# Tuning a minibinder against a RelE/StbE family toxin

The target was an mRNA interferase toxin of the RelE/StbE family, from a type II toxin-antitoxin system in the Parcubacteria group.

Target sequence, possibly one domain of the protein: MIIRFTSKFRKAYKKMPKMVKIRAKEREKIFRKNPFDARLDTHKLHGKYKEYWAFTVVGQYRIMLAFSGKEFVDFINIGTHDIHK

Starting binder, 93 residues: GEEEEEEEEEEEERKDRLEDEVGNLGLRAGETGDESKLREYVSSLSKEDQKYLLEAMKEVPEEDKEQQTNPKDLEILLNATFIIIRVLKEFLQ

Co-folded model of the target and the binder:
Amino acid sequence: MIIRFTSKFRKAYKKMPKMVKIRAKEREKIFRKNPFDARLDTHKLHGKYKEYWAFTVVGQYRIMLAFSGKEFVDFINIGTHDIHK
Amino acid sequence: GEEEEEEEEEEEERKDRLEDEVGNLGLRAGETGDESKLREYVSSLSKEDQKYLLEAMKEVPEEDKEQQTNPKDLEILLNATFIIIRVLKEFLQ
């Protein structure tokens, strides 16, 4: 599995609080081993984002992602629930 | 030269790992109420690394000053940071 980081994700990540960044790195390691690990609460989004998924970082912070074929996952955005709107 | 640049980059990566480890242990302590793994990790560090972490954890990113973070999320993040700072101060006394 190859994770790719979009420019939107990189810009959003740079703005995250330090502790969010620290937890996000740890959650990425979990995701690489098993995208559906229970700790992540990886779930499909609804509405206009129905082709996207999200997993929990800490509190209300989430990473939004898309599975692309069998090999690739794109990390699209990071932030609170507002990134789903 | 190149050897000095390489050593400087390795030291920066080592310090980044220190911050990551103490940060994750602080978050765990806040989530579980159990500080034992955090204390164990901090006790294994040199006083120089403990001092480095104390200063690193006290700094507030300027980009966070103007943001309105959800109060519950802010409480989680600040609590983890407070636990880390308190433990570091205890070992440095």

The site comprised the target's M16 and P17, the helix running from K18 to E26, and a strand-and-loop segment from V58 to Y61. The binder approached it with helices 1, 3 and 4. Every structure and outcome here was computed, and no affinity was measured. Each round made replacements in the parent, the best design up to that point.

## Round 1: D20N/L27D

D20N/L27D was expected to lower affinity sharply. In the parent, D20 formed a salt bridge with target K25, and L27 lay against target M19 and R23. The variant could not be placed reliably. Neutralizing the bridge and putting a charge beside methionine were both plausible costs.

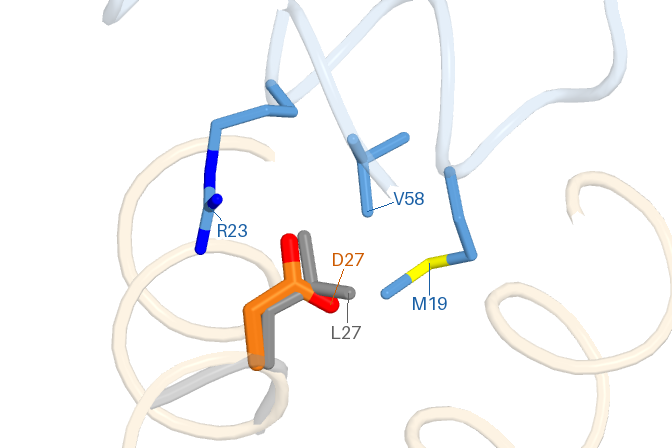
L27D overlaid on the parent's pose near target M19, R23 and V58, with the old side chain gray, the new one orange and target residues blue. Dashes in these pictures mark polar contacts in a single prediction; only those that persist from model to model count as bonds in the text.

## Round 2: D73M/A80D

D73M/A80D likely made a much poorer binder than the parent. Binder D73 had rested against target G59, Q60 and Y61, hydrogen-bonding to the Q60 backbone, while A80 grazed target M19. No dependable complex emerged. Methionine may have fitted the loop badly, or aspartate may have been unwelcome near M19.

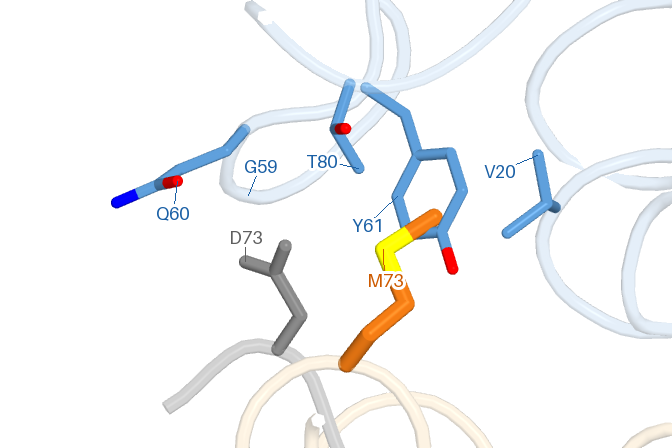
D73M overlaid on the parent's pose beside target G59, Q60 and Y61.

## Round 3: N70E/D73T

With N70E/D73T, predicted engagement with the target intensified greatly, and this became the parent. Binder N70 had only brushed target Q60, whereas E70 reached Q60, Y61 and T80 and made a backbone hydrogen bond with Y61. Binder T73 kept the bond to the Q60 backbone and now touched target V58 alongside G59 and Y61. Threonine, offering both a hydroxyl and a methyl, seemed suited to this mixed surface, though either replacement could have driven the gain.

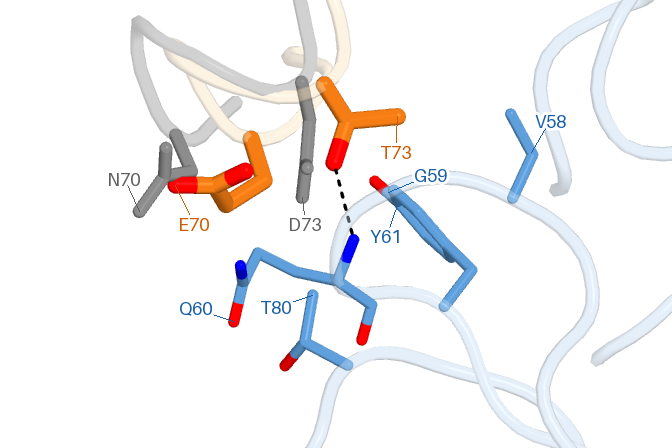
N70E and D73T with target V58, G59, Q60, Y61 and T80.

## Round 4: E19D/E63D/T73P

E19D/E63D/T73P was expected to weaken binding severely, and its placement was uncertain. Both binder glutamates had been near target K18, E19 in a salt bridge, and shortening them reduced their reach. Proline lacks threonine's hydrogen-bond donors and may also have distorted helix 4 beside target Q60.

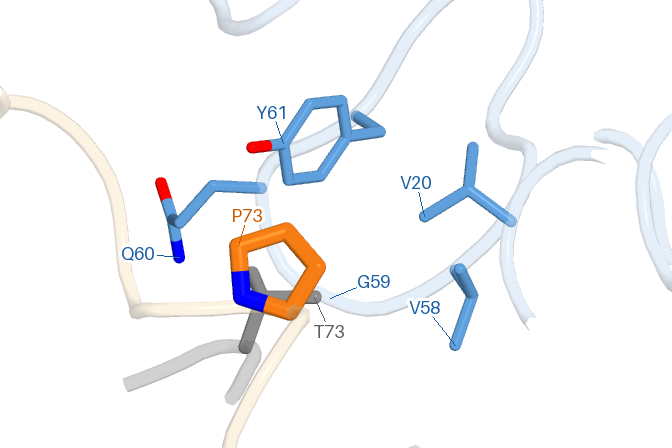
T73P overlaid on the parent's pose near target V58 through Y61.

## Round 5: E63W/T69M

E63W/T69M was predicted to bind far worse than the parent. Binder E63 had skimmed target K18, and T69 sat against target P17 and Y61. With no trustworthy model of the complex, crowding by the larger side chains was only a guess.

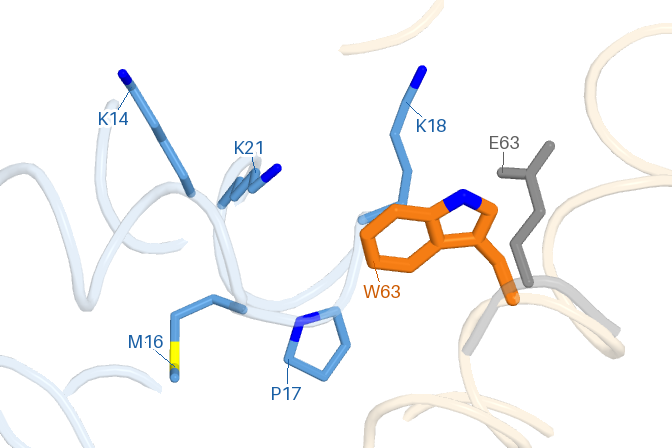
E63W overlaid on the parent's pose near target M16, P17 and K18.

## Round 6: E31Y/V60A

The E31Y/V60A variant's modelled engagement faded markedly. Binder E31 had paired with target R23, and V60 had covered target K18 and M19. The binder now adopted another pose, with Y31 against target I2 and F72, and A60 just reaching target R10. Losing a charge pair and nonpolar bulk together probably unseated it.

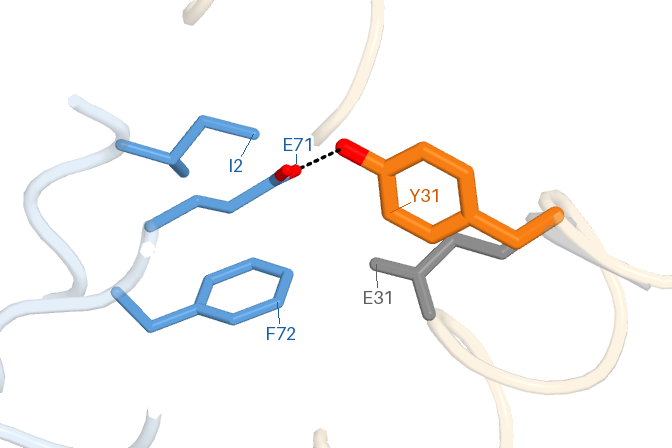
E31Y near target I2, E71 and F72, with the old binder overlaid on the new pose.

## Round 7: D20Q/E70L

D20Q/E70L was expected to cut affinity substantially. Binder Q20 touched target I22 and K25 and hydrogen-bonded to the I22 backbone, but the K25 salt bridge was gone. Binder L70 retained target Q60 while losing Y61 and T80. The new hydrogen bond apparently could not make up for the losses.

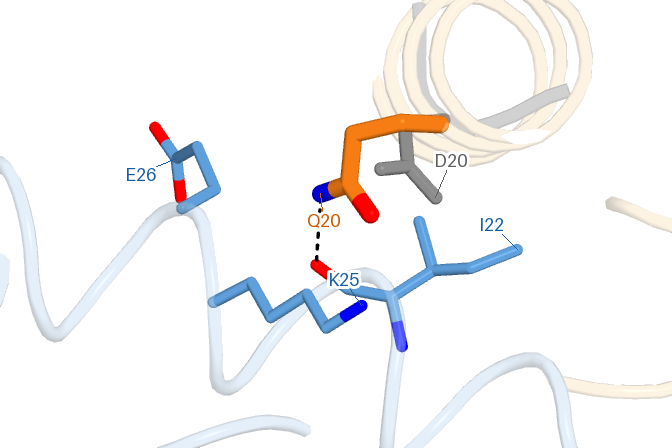
D20Q with target I22, K25 and E26.

## Round 8: G23I/Q67I

G23I/Q67I likely bound much less well than the parent, and no convincing arrangement was found. Binder G23 had passed close to target M19 and I22, perhaps leaving no room for a branched side chain. Binder Q67 had leaned on target P17, a contact isoleucine might not reproduce.

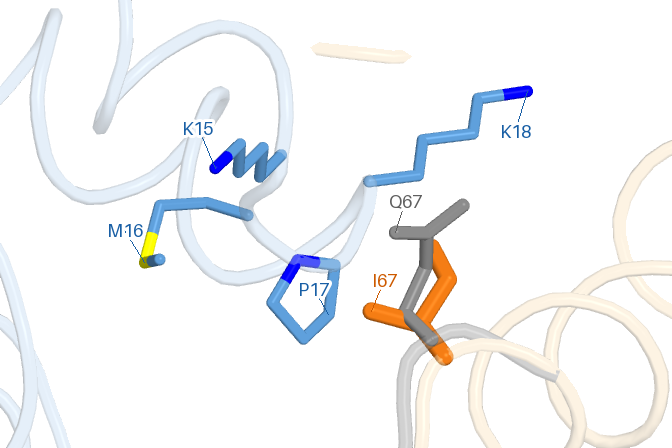
Q67I with target K15, M16, P17 and K18.

## Round 9: N24I/L77K

Predicted engagement fell steeply with N24I/L77K, leaving the pose unresolved. Binder N24 had met target I22 and E26, while L77 nestled against target M19 and V58. Lysine would bring a charge into that hydrophobic patch, a reasonable suspect, although the loss of asparagine's polar group could also have mattered.

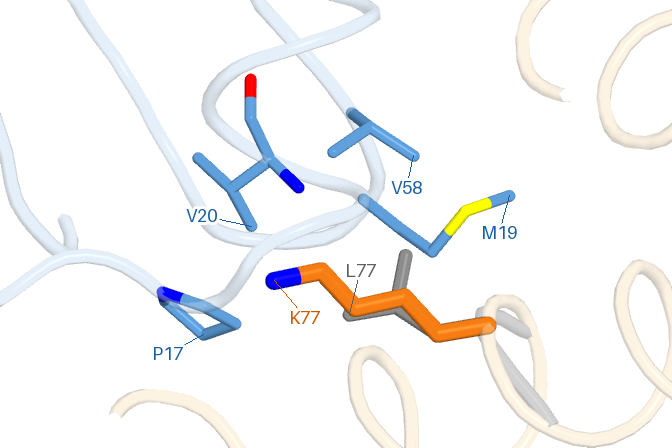
L77K overlaid on the parent's pose near target P17, M19, V20 and V58.

## Round 10: L27H/I76V

L27H/I76V was expected to reduce affinity greatly and gave no reliable complex. Histidine made the binder more polar opposite target M19 and R23. Valine shortened binder I76, which had only just reached target V58 and G59. Both may have thinned the nonpolar contact.

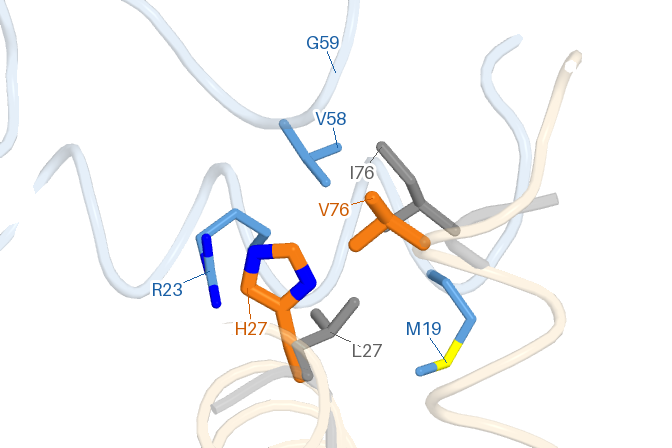
L27H and I76V overlaid on the parent's pose near target M19, R23, V58 and G59.

## Round 11: L27D/Q67L

L27D/Q67L likely made a far weaker binder than the parent, again without a settled pose. Leucine replaced the glutamine beside target P17, and aspartate faced target M19 and R23. As in round 1, the nearby arginine did not appear to make an acid acceptable at binder position 27.

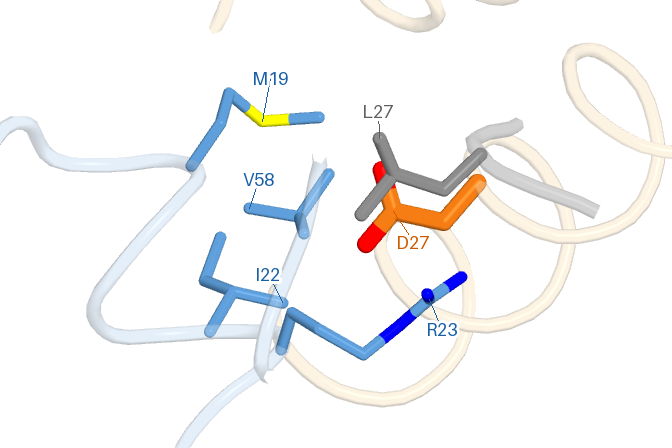
L27D overlaid on the parent's pose near target M19, I22, R23 and V58.

## Round 12: L27M/R28Q/E70A

The L27M/R28Q/E70A variant's computed engagement dropped heavily, and its position was indeterminate. Methionine kept binder position 27 nonpolar, and R28 had scarcely met target R23. Alanine removed the side chain that spanned target Q60, Y61 and T80, so methionine could not be judged separately.

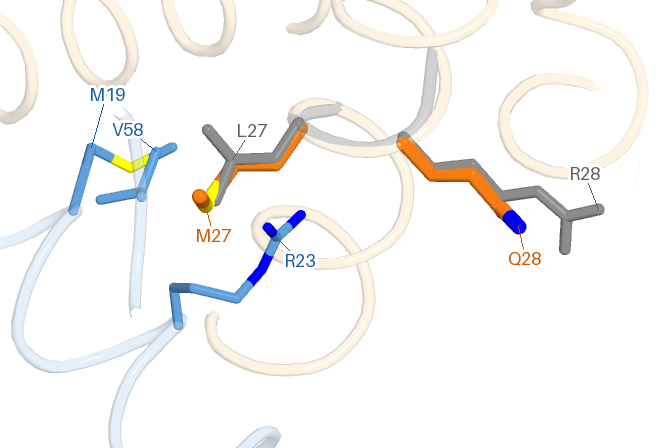
L27M and R28Q overlaid on the parent's pose near target M19, R23 and V58.

## Round 13: D16E/D64I/L77I

D16E/D64I/L77I was expected to raise affinity, and it became the parent. Binder D16 had made no consistent contact, but the longer E16 formed a salt bridge with target K25. Binder I64 stayed against target P17, a reasonable nonpolar match, and gave up the hydrogen bond to the target's K18 backbone. Binder E63 took over that bond and settled against P17 and K18. Binder I77 kept target M19 but lost V58. No single replacement could be credited.

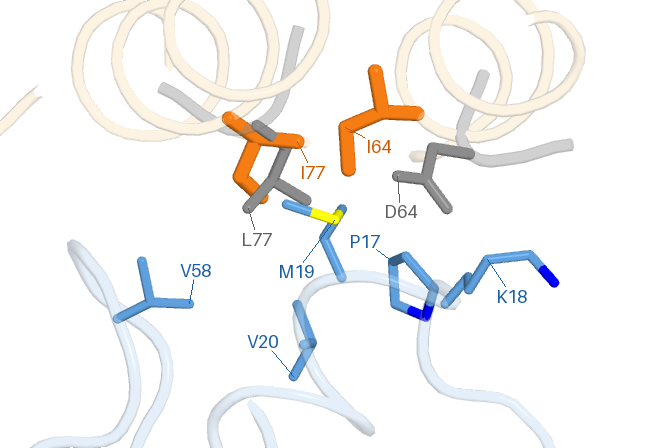
D64I and L77I with target P17, K18, M19, V20 and V58.

## Round 14: I64E/E70D

I64E/E70D was predicted to bind much more weakly than the parent. Binder D70 touched target Q60 just as E70 had, but E64 only skirted target P17, K18 and M19. The pose shifted: binder V60 lost M19, and E63 lost P17 and its bond to the K18 backbone. This suggested that glutamate seated helix 3 less well than isoleucine.

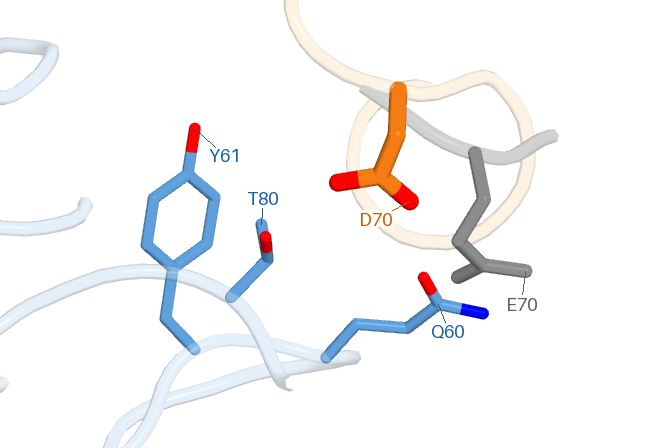
E70D with target Q60, Y61 and T80.

## Round 15: L27E/E70H

With L27E/E70H, expected engagement diminished drastically, and no credible pose remained. A longer acid opposite target M19 and R23 fared no better than aspartate had, consistent with a need for nonpolar surface. Histidine beside target Q60 may have added to the cost.

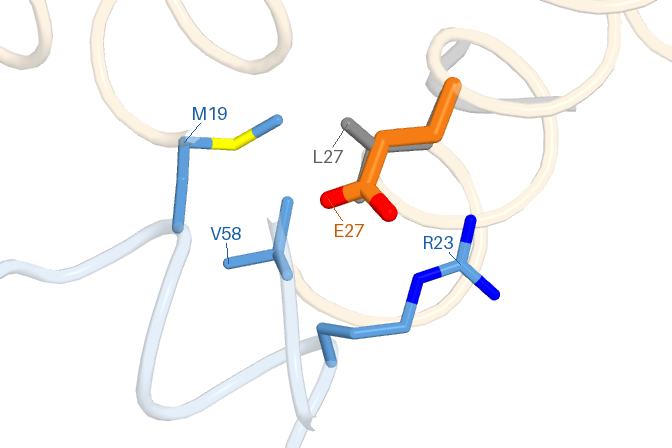
L27E overlaid on the parent's pose near target M19, R23 and V58.

## Round 16: D20A/L27A

D20A/L27A was expected to lower affinity a great deal, and the binder could not be located with confidence. The truncations removed D20's charge pairing with target K25 and most of the side chain covering target M19 and R23. Binder E16 was apparently not enough to compensate.

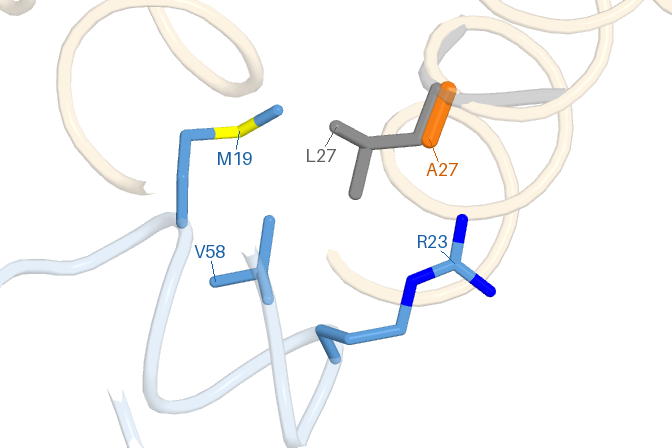
L27A overlaid on the parent's pose near target M19, R23 and V58.

## Round 17: L27F/E70D

L27F/E70D likely made a better binder than the parent and succeeded it. Binder F27 kept target M19 and R23 and extended to V58, plausibly because its broad ring filled more of the patch. Binder D70 stayed against target Q60. Elsewhere, binder E19 pressed against target K18 and I76 against V58, while T69 lost a hydrogen bond to target Y61. The success of a design containing D70 also pointed to I64E as the trouble in round 14.

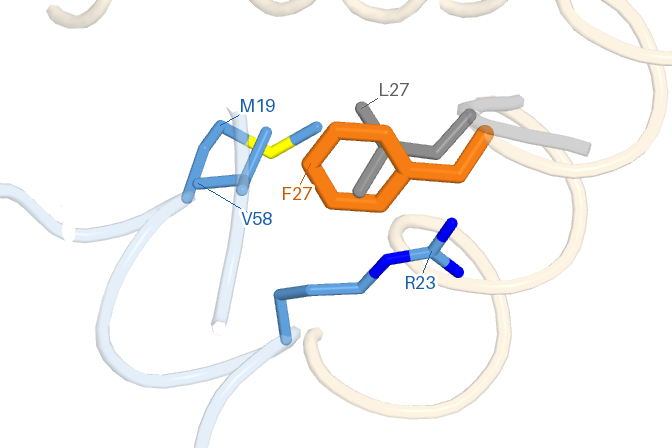
L27F with target M19, R23 and V58.

## Round 18: E19S/M57W/E63W

The E19S/M57W/E63W variant's predicted engagement waned considerably. Binder W57 made fuller contact than methionine, covering target K18, M19 and I22. However, S19 lost the K18 salt bridge, and W63 lost both P17 and K18, including the backbone hydrogen bond. Binder V60 left K18 and M19, and I77 lost the V58 contact it had regained. Added bulk seemed a poor trade for the established interactions.

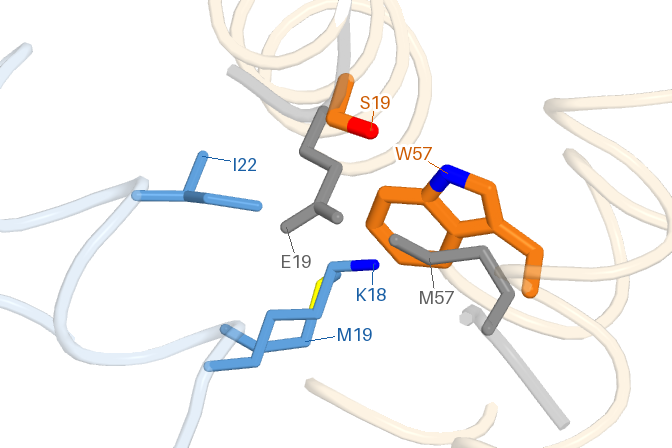
M57W and E19S with target K18, M19 and I22.

## Round 19: E16S/D70E

E16S/D70E was expected to leave affinity about the same, so the parent stayed. Binder S16 lost the salt bridge to target K25, and E70 touched target Q60 as before. Unless the effects cancelled, that bridge was dispensable and either acid served at position 70, making F27 the likelier source of the gain in round 17.

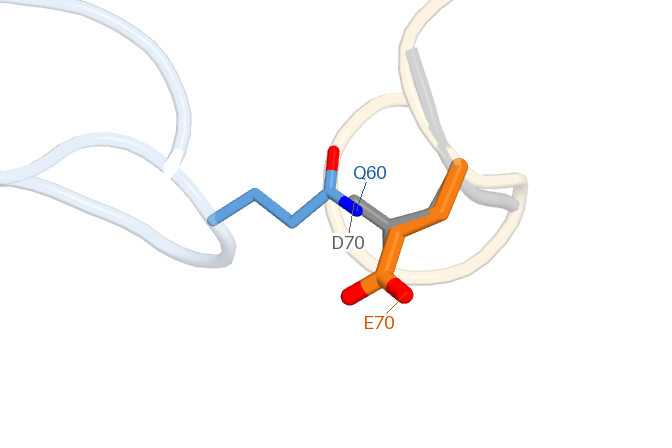
D70E beside target Q60.

## What the predictions favor

The best design came from round 17 and carried D16E/L27F/D64I/N70D/D73T/L77I. It was predicted to bind far better than the start, with a confidently modelled interface.

Final sequence: GEEEEEEEEEEEERKERLEDEVGNLGFRAGETGDESKLREYVSSLSKEDQKYLLEAMKEVPEEIKEQQTDPKTLEIILNATFIIIRVLKEFLQ

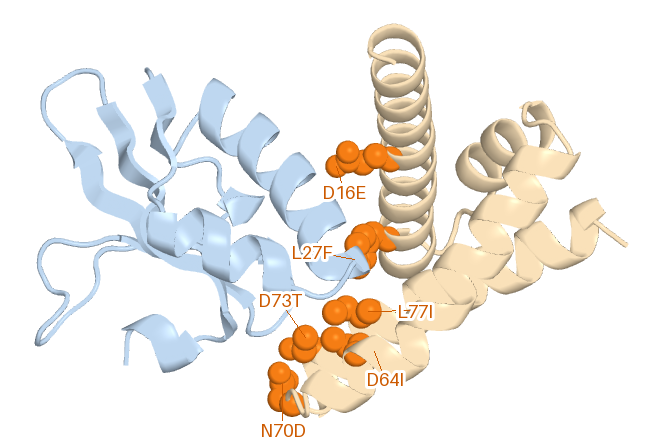
The final complex, with the target pale blue, the binder pale orange and side chains that differ from the start as orange spheres.

Every round combined replacements, so individual preferences remained inferences. The predictions favored nonpolar cover for target M19 and V58, supplied by binder F27, V60, I76 and I77, with I64 against target P17. Around this, they favored acids at binder positions 19, 20 and 31, facing target K18, K25 and R23, and E63 bonding to the K18 backbone. Binder E16 appeared optional. Beside target G59 to Y61, they favored a small hydrogen-bonding threonine at binder position 73 and either acid at 70.

The changes to avoid, on these predictions, were charged, polar or very small side chains at binder position 27, lysine at 77, glutamate at 64, tryptophan at 63, methionine or proline at 73, and neutralizing the acids at 19, 20 or 31.